# Mutating a nanobody against a RelE/ParE family toxin

The surface our nanobody covers is mostly helical, with a stretch of strand alongside, and it mixes hydrophobic side chains with acidic ones. It belongs to a RelE/ParE family toxin from a type II toxin-antitoxin system of Brevundimonas sp.

Target sequence: MRRIEWSERAADQLEAAMDWYGERNPDYADVLTDRILETLTALATRPIGRPGERDGTFEKRVLRTPYLLIFALDEDELKVLRLFHLSQDRSEWTQGMDEPQA

Starting nanobody: QVQLQESGGGLVQAGGSLRLSCAASGTTFRILTMGWYRQAPGKEREFVATIFISSKTNYADSVKGRFTISRDNAKNTVYLQMNSLKPEDTAVYYCAVGSSGRTRDADKYDYWGQGTQVTVSS

Every structure and every change in binding here is computed, not measured. We compare each mutant with the reference, the best design so far, beginning with the starting nanobody. Residues are the binder's unless marked as the target's, and numbering runs sequentially along each chain rather than following an antibody scheme.

## 1. Phe52 to Leu, Ser99 to Gly

Phe52 in CDR2 rests against target Leu14 and Glu15, while Ser99 in CDR3 grazes target Thr33, Asp34 and Leu37. Could you say whether leucine and glycine are favourable replacements?

Prediction: No, strongly unfavourable. No reliable complex emerges, and we cannot divide the blame between the mutations.

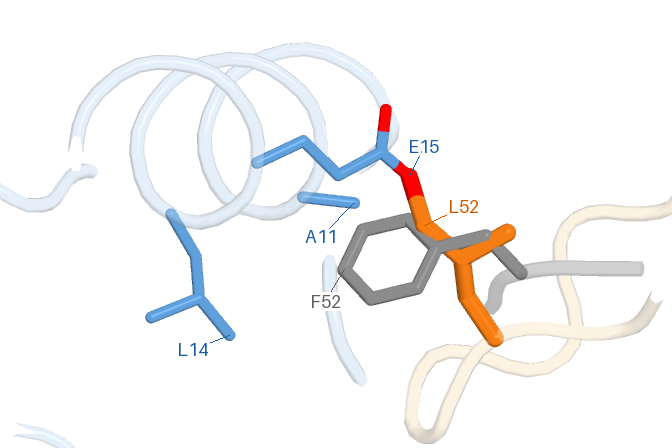
Phe52 to Leu is shown beside target Ala11, Leu14 and Glu15, with the old side chain gray, the new one orange and target residues blue. Throughout, dashed lines are the polar contacts of just the one model drawn; the text goes by what most predictions agree on, which may be fewer bonds.

## 2. Phe52 to Trp, Ser99 to Asp

From those same contacts, we now enlarge the ring and add a negative charge. Before this goes on an order sheet, does it hurt binding?

Prediction: Yes, binding suffers. The new contacts are uncertain, but tryptophan may be too large, or aspartate may repel target Asp34.

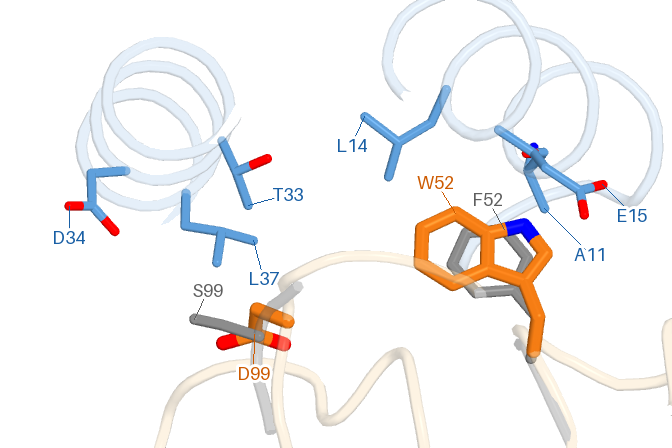
Phe52 to Trp and Ser99 to Asp are overlaid on the reference near target Leu14, Glu15 and Asp34.

## 3. Leu32 to Asp

Leu32 in CDR1 nestles against target Leu14 and Leu37. Does aspartate strengthen the binder's hold?

Prediction: No, binding gets weaker. We have no dependable structure, though burying a charge between leucines is probably costly.

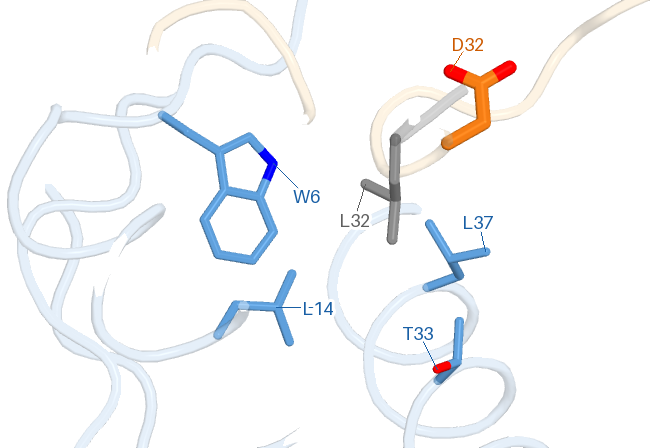
Leu32 to Asp appears among target Trp6, Leu14, Thr33 and Leu37.

## 4. Lys108 to Asn

Lys108 in CDR3 forms a salt bridge with target Asp30. Quick question: does asparagine bind better?

Prediction: No, it binds worse. The mutant's placement is unclear, but a neutral amide cannot keep the salt bridge, which may explain the loss.

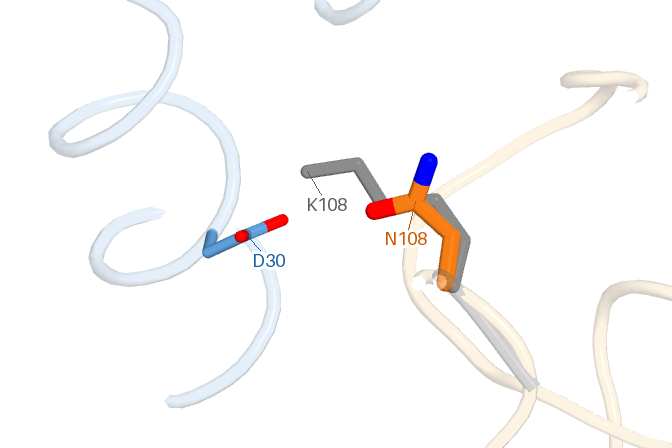
Lys108 to Asn is overlaid on the reference beside target Asp30.

## 5. Ser99 to Val

Ser99 only brushes target Thr33, Asp34 and Leu37. Would you call valine a favourable change?

Prediction: No, unfavourable. Perhaps the branched side chain lacks room, although there are no trustworthy contacts to tell us.

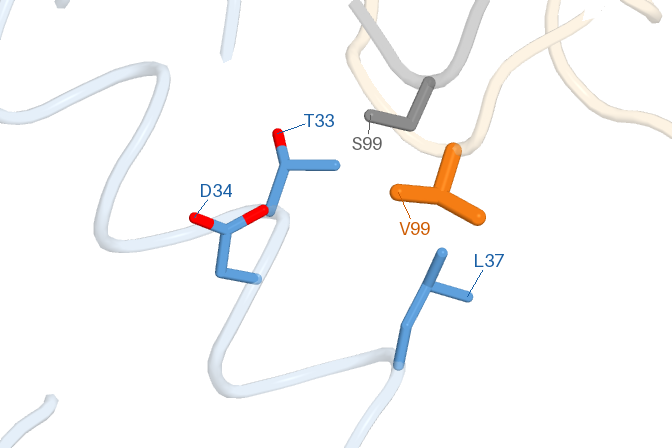
Ser99 to Val is drawn with target Thr33, Asp34 and Leu37.

## 6. Leu32 to Tyr

Return to Leu32, lying against target Leu14 and Leu37. Before we order tyrosine here, does it hurt binding?

Prediction: Yes, binding suffers badly. The complex is unresolved; a long, polar-tipped ring plausibly overfills a space that suits leucine.

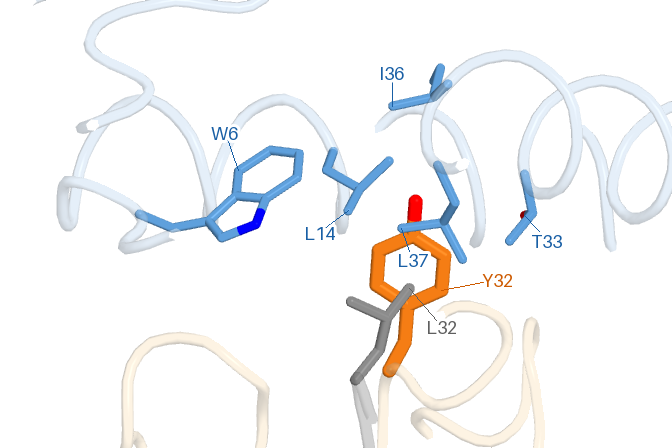
Leu32 to Tyr appears among target Trp6, Leu14, Ile36 and Leu37.

## 7. Arg30 to Tyr, Ile53 to Ala

Arg30 in CDR1 touches target Leu37, forms a salt bridge with target Glu38 and hydrogen-bonds to target Thr41. Ile53 in CDR2 meets target Trp6 and Ala11. Do tyrosine and alanine strengthen the hold?

Prediction: No, binding weakens. Alanine may give up hydrophobic contact, but the geometry is uncertain and either mutation could be responsible.

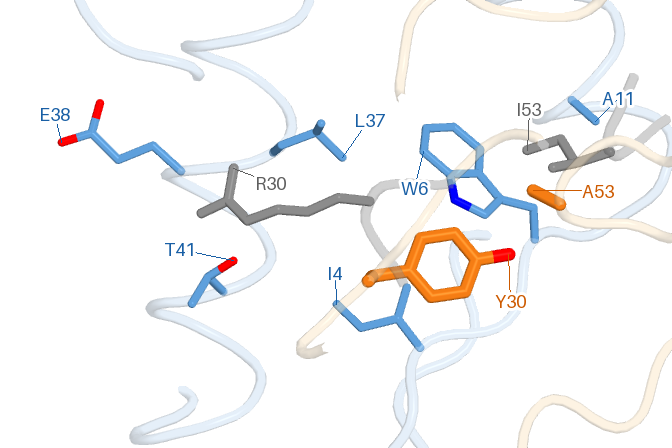
Arg30 to Tyr and Ile53 to Ala are shown with target Trp6, Ala11, Leu37, Glu38 and Thr41.

## 8. Arg30 to Gly

Glycine removes the whole side chain that reaches target Leu37, Glu38 and Thr41. Quickly now: does this mutant bind better?

Prediction: Yes, binding goes up greatly, and this becomes the reference. Gly30 merely skims target Leu37, so its contacts do not explain the gain. Glycine's backbone freedom may let CDR1 settle more comfortably.

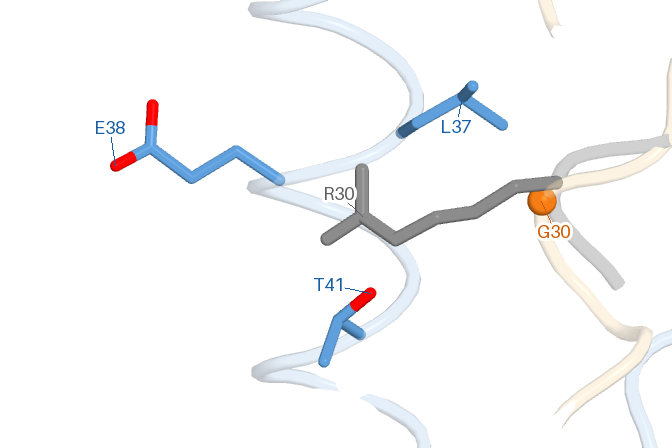
Arg30 to Gly is shown beside target Leu37, Glu38 and Thr41.

## 9. Phe29 to Ser, Ser100 to Arg

Phe29 in CDR1 lies against target Met1, Ile4 and Thr41, and Ser100 in CDR3 hydrogen-bonds to target Asp30. Could you say whether serine and arginine are favourable replacements?

Prediction: Yes, favourable, and both join Gly30 in the reference. Ser29 makes only glancing contact, while Arg100 forms salt bridges with target Asp30 and Asp34. Elsewhere, Lys56 loses its bridge to target Asp19. The new charge pairing may outweigh the losses, but neither mutation is tested alone.

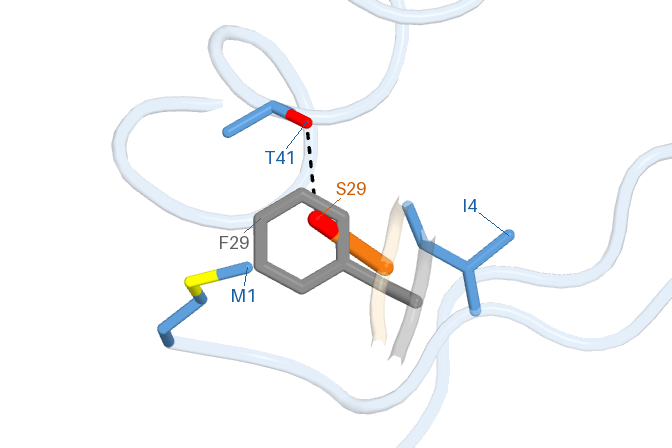
Phe29 to Ser is drawn with target Met1, Ile4 and Thr41.

## 10. Phe52 to His, Ser54 to Lys

Phe52 now contacts target Leu14, Glu15 and Met18. Its CDR2 neighbour Ser54 touches target Ala11 and hydrogen-bonds to target Glu15. Before we order histidine and lysine, do they hurt binding?

Prediction: Yes, severely. Without a credible complex, contacts cannot tell us which mutation matters.

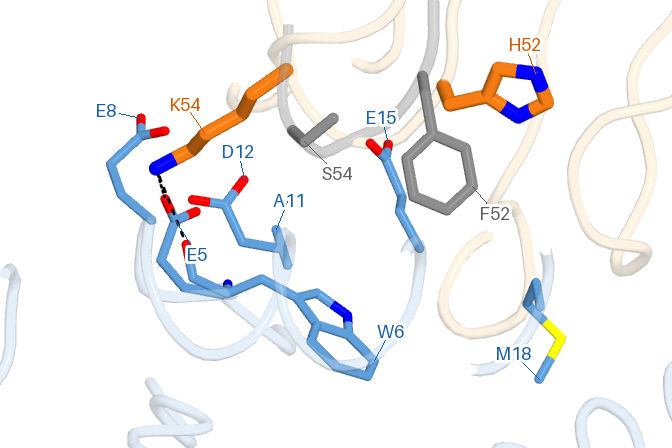
Phe52 to His and Ser54 to Lys appear near target Ala11, Asp12, Glu15 and Met18.

## 11. Ser54 to Lys

Now take lysine alone, replacing the serine beside target Ala11 and Glu15. Does it strengthen the hold?

Prediction: No, binding gets much weaker. Lys54 forms salt bridges with target Asp12 and Glu15, but the binder sits differently. The long side chain probably cannot fit the original arrangement, however well its charge matches.

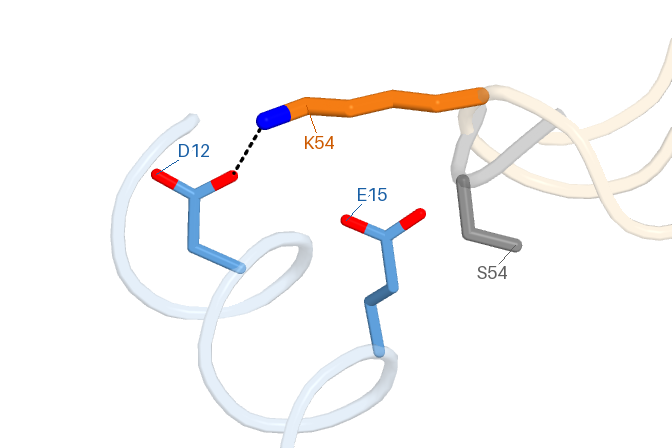
Ser54 to Lys is shown near target Asp12 and Glu15, with the reference overlaid on the new pose.

## 12. Phe52 to Asn, Lys108 to Tyr

Phe52 covers target Leu14, Glu15 and Met18, while Lys108 now scarcely reaches target Asp30. A quick guess: do asparagine and tyrosine bind better?

Prediction: No, far worse. Asn52 hydrogen-bonds to target Glu15, and Tyr108 finds no lasting partner. The binder shifts: Ser54 leaves target Ala11 and Glu15 for target Trp6, Arg100 reaches the backbone of target Gly22, and Leu32 loses target Leu37. Losing the ring at 52 may unseat the binder, though Tyr108 could contribute.

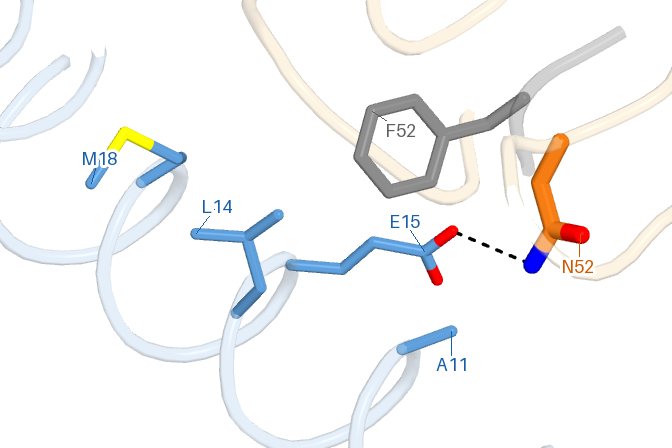
Phe52 to Asn appears among target Ala11, Leu14, Glu15 and Met18.

## 13. Ser54 to His

Recall that Ser54 sits against target Ala11 and bonds to target Glu15. May I ask whether histidine is favourable?

Prediction: No, unfavourable. His54 instead leans on target Trp6 and hydrogen-bonds to its backbone. As with lysine, the new contacts seem a poor exchange for serine's close fit.

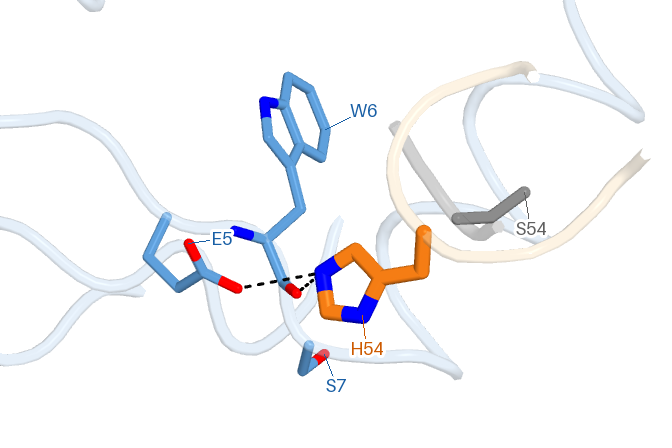
Ser54 to His is shown near target Glu5, Trp6 and Ser7, with the reference overlaid on the new pose.

## 14. Arg100 to Tyr

Arg100 pairs with target Asp30 and Asp34. Before tyrosine goes on the order sheet, does it hurt binding?

Prediction: Yes, binding suffers greatly. Tyr100 still touches target Asp30, but the salt bridges vanish, suggesting that charge matters here more than bulk.

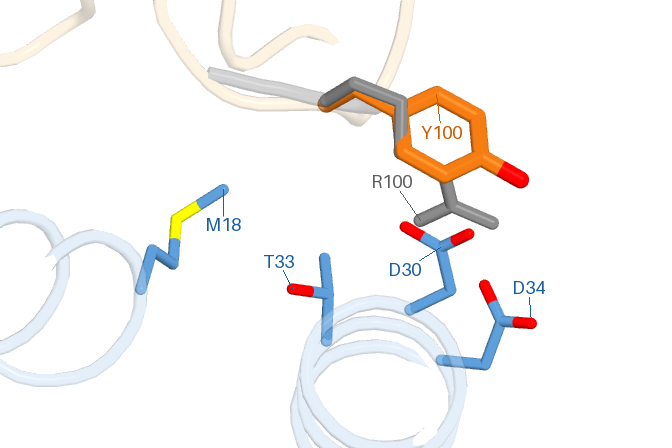
Arg100 to Tyr is drawn with target Met18, Asp30, Thr33 and Asp34.

## 15. Phe52 to Val

This time only Phe52 changes, over target Leu14, Glu15 and Met18. Does valine strengthen the hold?

Prediction: No, binding weakens sharply. The placement is uncertain, but valine, although hydrophobic, is probably too short to cover this patch.

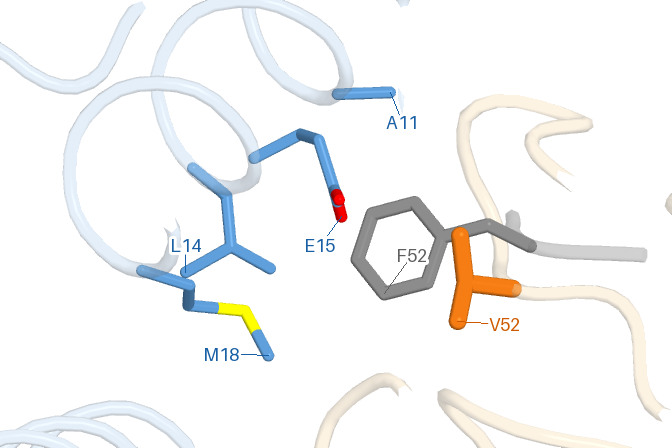
Phe52 to Val appears beside target Ala11, Leu14, Glu15 and Met18.

## 16. Gly30 to Ile, Leu32 to Trp

Gly30 grazes target Leu37, and Leu32 fits against target Leu14, Met18 and Leu37. Quick question: do isoleucine and tryptophan bind better?

Prediction: No, much worse. No convincing complex forms. Crowding would agree with the tyrosine mutant at 32, but losing glycine's flexibility could also matter.

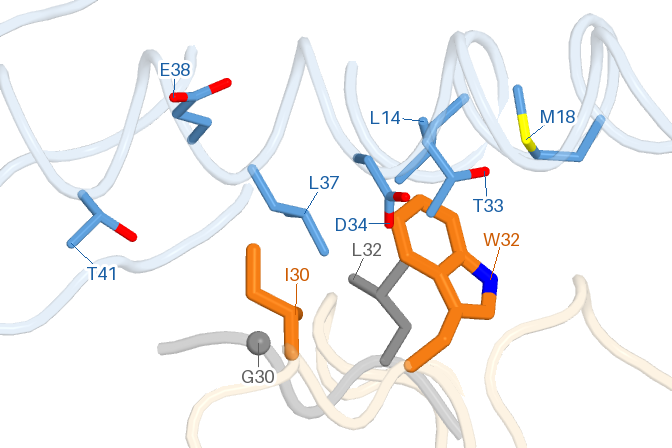
Gly30 to Ile and Leu32 to Trp are shown with target Leu14, Met18, Leu37 and Glu38.

## 17. Arg102 to Pro

Arg102 in CDR3 forms a salt bridge with target Glu15. Would you say proline is a favourable change?

Prediction: Yes, favourable, and the reference takes it on. Pro102 only brushes target Met18. However, Leu32 now touches target Thr33, the Ser99 backbone hydrogen-bonds to that same threonine, and Lys56 switches its salt bridge from target Glu15 to target Asp19. Proline may stiffen CDR3 in a shape that suits its neighbours.

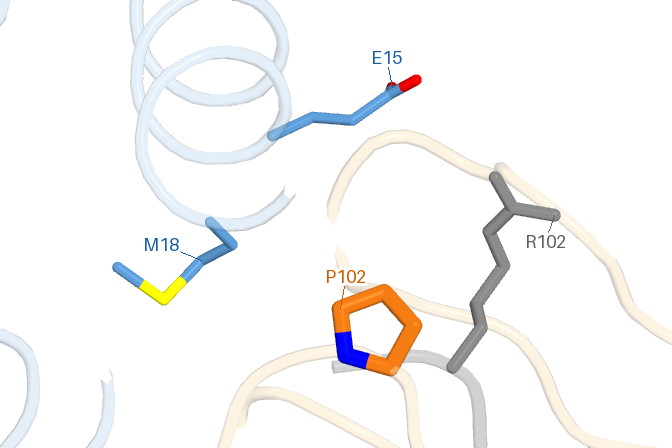
Arg102 to Pro is drawn with target Glu15 and Met18.

## 18. Lys108 to His

In this reference, Lys108 again bridges to target Asp30. Before we order histidine, does it hurt binding?

Prediction: Yes, binding suffers. His108 makes no persistent contact, Leu32 loses target Trp6, and hydrogen bonds disappear from Ser99 to target Thr33 and from Arg100 to the backbone of target Asp30. Lysine's reach and charge probably help steady CDR3.

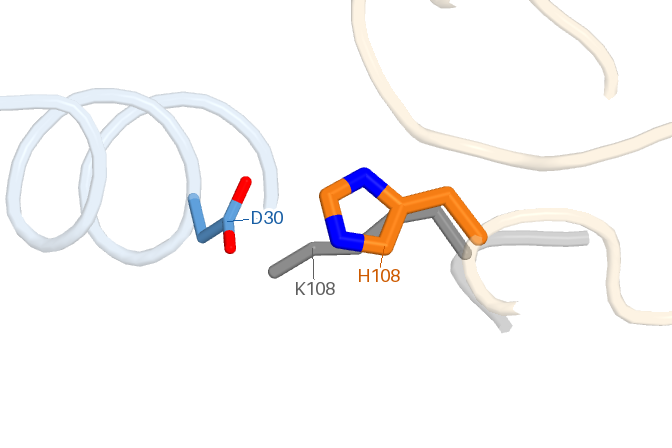
Lys108 to His appears beside target Asp30.

## 19. Arg100 to Leu, Gly101 to Asp

Arg100 bridges to target Asp30 and Asp34 and hydrogen-bonds to target Thr33, while Gly101 skims target Met18 and Thr33. Do leucine and aspartate strengthen the hold?

Prediction: No, binding gets far weaker. The contacts are uncertain and the effects inseparable, but removing a positive charge and adding a negative one probably suits this acidic patch poorly.

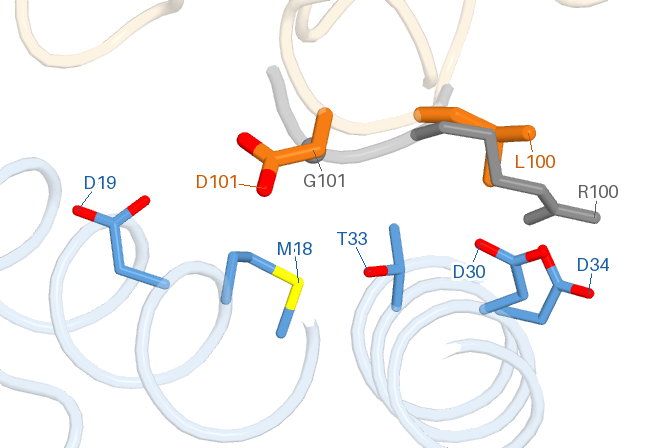
Arg100 to Leu and Gly101 to Asp are shown with target Met18, Asp19, Asp30, Thr33 and Asp34.

## What this target wants

The best design is mutant 17, carrying Phe29 to Ser, Arg30 to Gly, Ser100 to Arg and Arg102 to Pro. Its interface is modelled with confidence, and its predicted binding is far better than that of the starting nanobody.

Final sequence: QVQLQESGGGLVQAGGSLRLSCAASGTTSGILTMGWYRQAPGKEREFVATIFISSKTNYADSVKGRFTISRDNAKNTVYLQMNSLKPEDTAVYYCAVGSRGPTRDADKYDYWGQGTQVTVSS

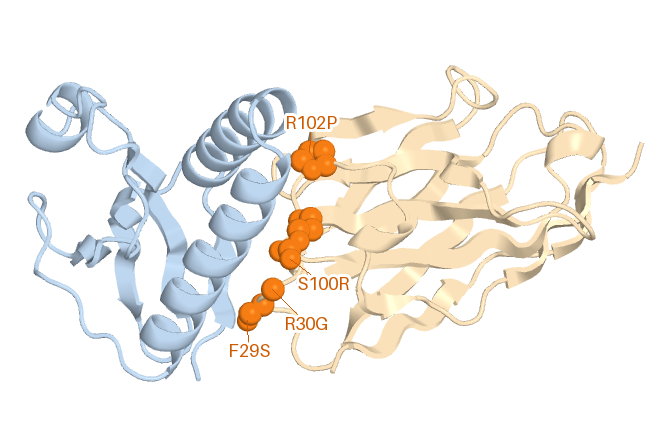
The whole final complex shows the target in pale blue, the binder in pale orange and the mutated side chains as orange spheres.

The predictions favour well-fitted hydrophobic side chains: leucine at 32 against target Trp6, Leu14, Thr33 and Leu37, and phenylalanine at 52 against target Leu14 and Glu15. Ile53 adds contact with target Trp6, though it is never tested alone. Position 54 appears to need something small and polar beside target Ala11 and Glu15.

They also favour positive charge in particular places, with Arg100 facing target Asp30 and Asp34, and Lys108 facing target Asp30. Yet glycine at 30 and proline at 102 are each predicted to outperform a salt-bridging arginine, perhaps through loop shape.

The predictions argue against charge or large rings at 32, smaller residues at 52, bulk at 54, replacing Ser99, and neutralising 100 or 108. Judge a new salt bridge by what it does to the rest of the interface.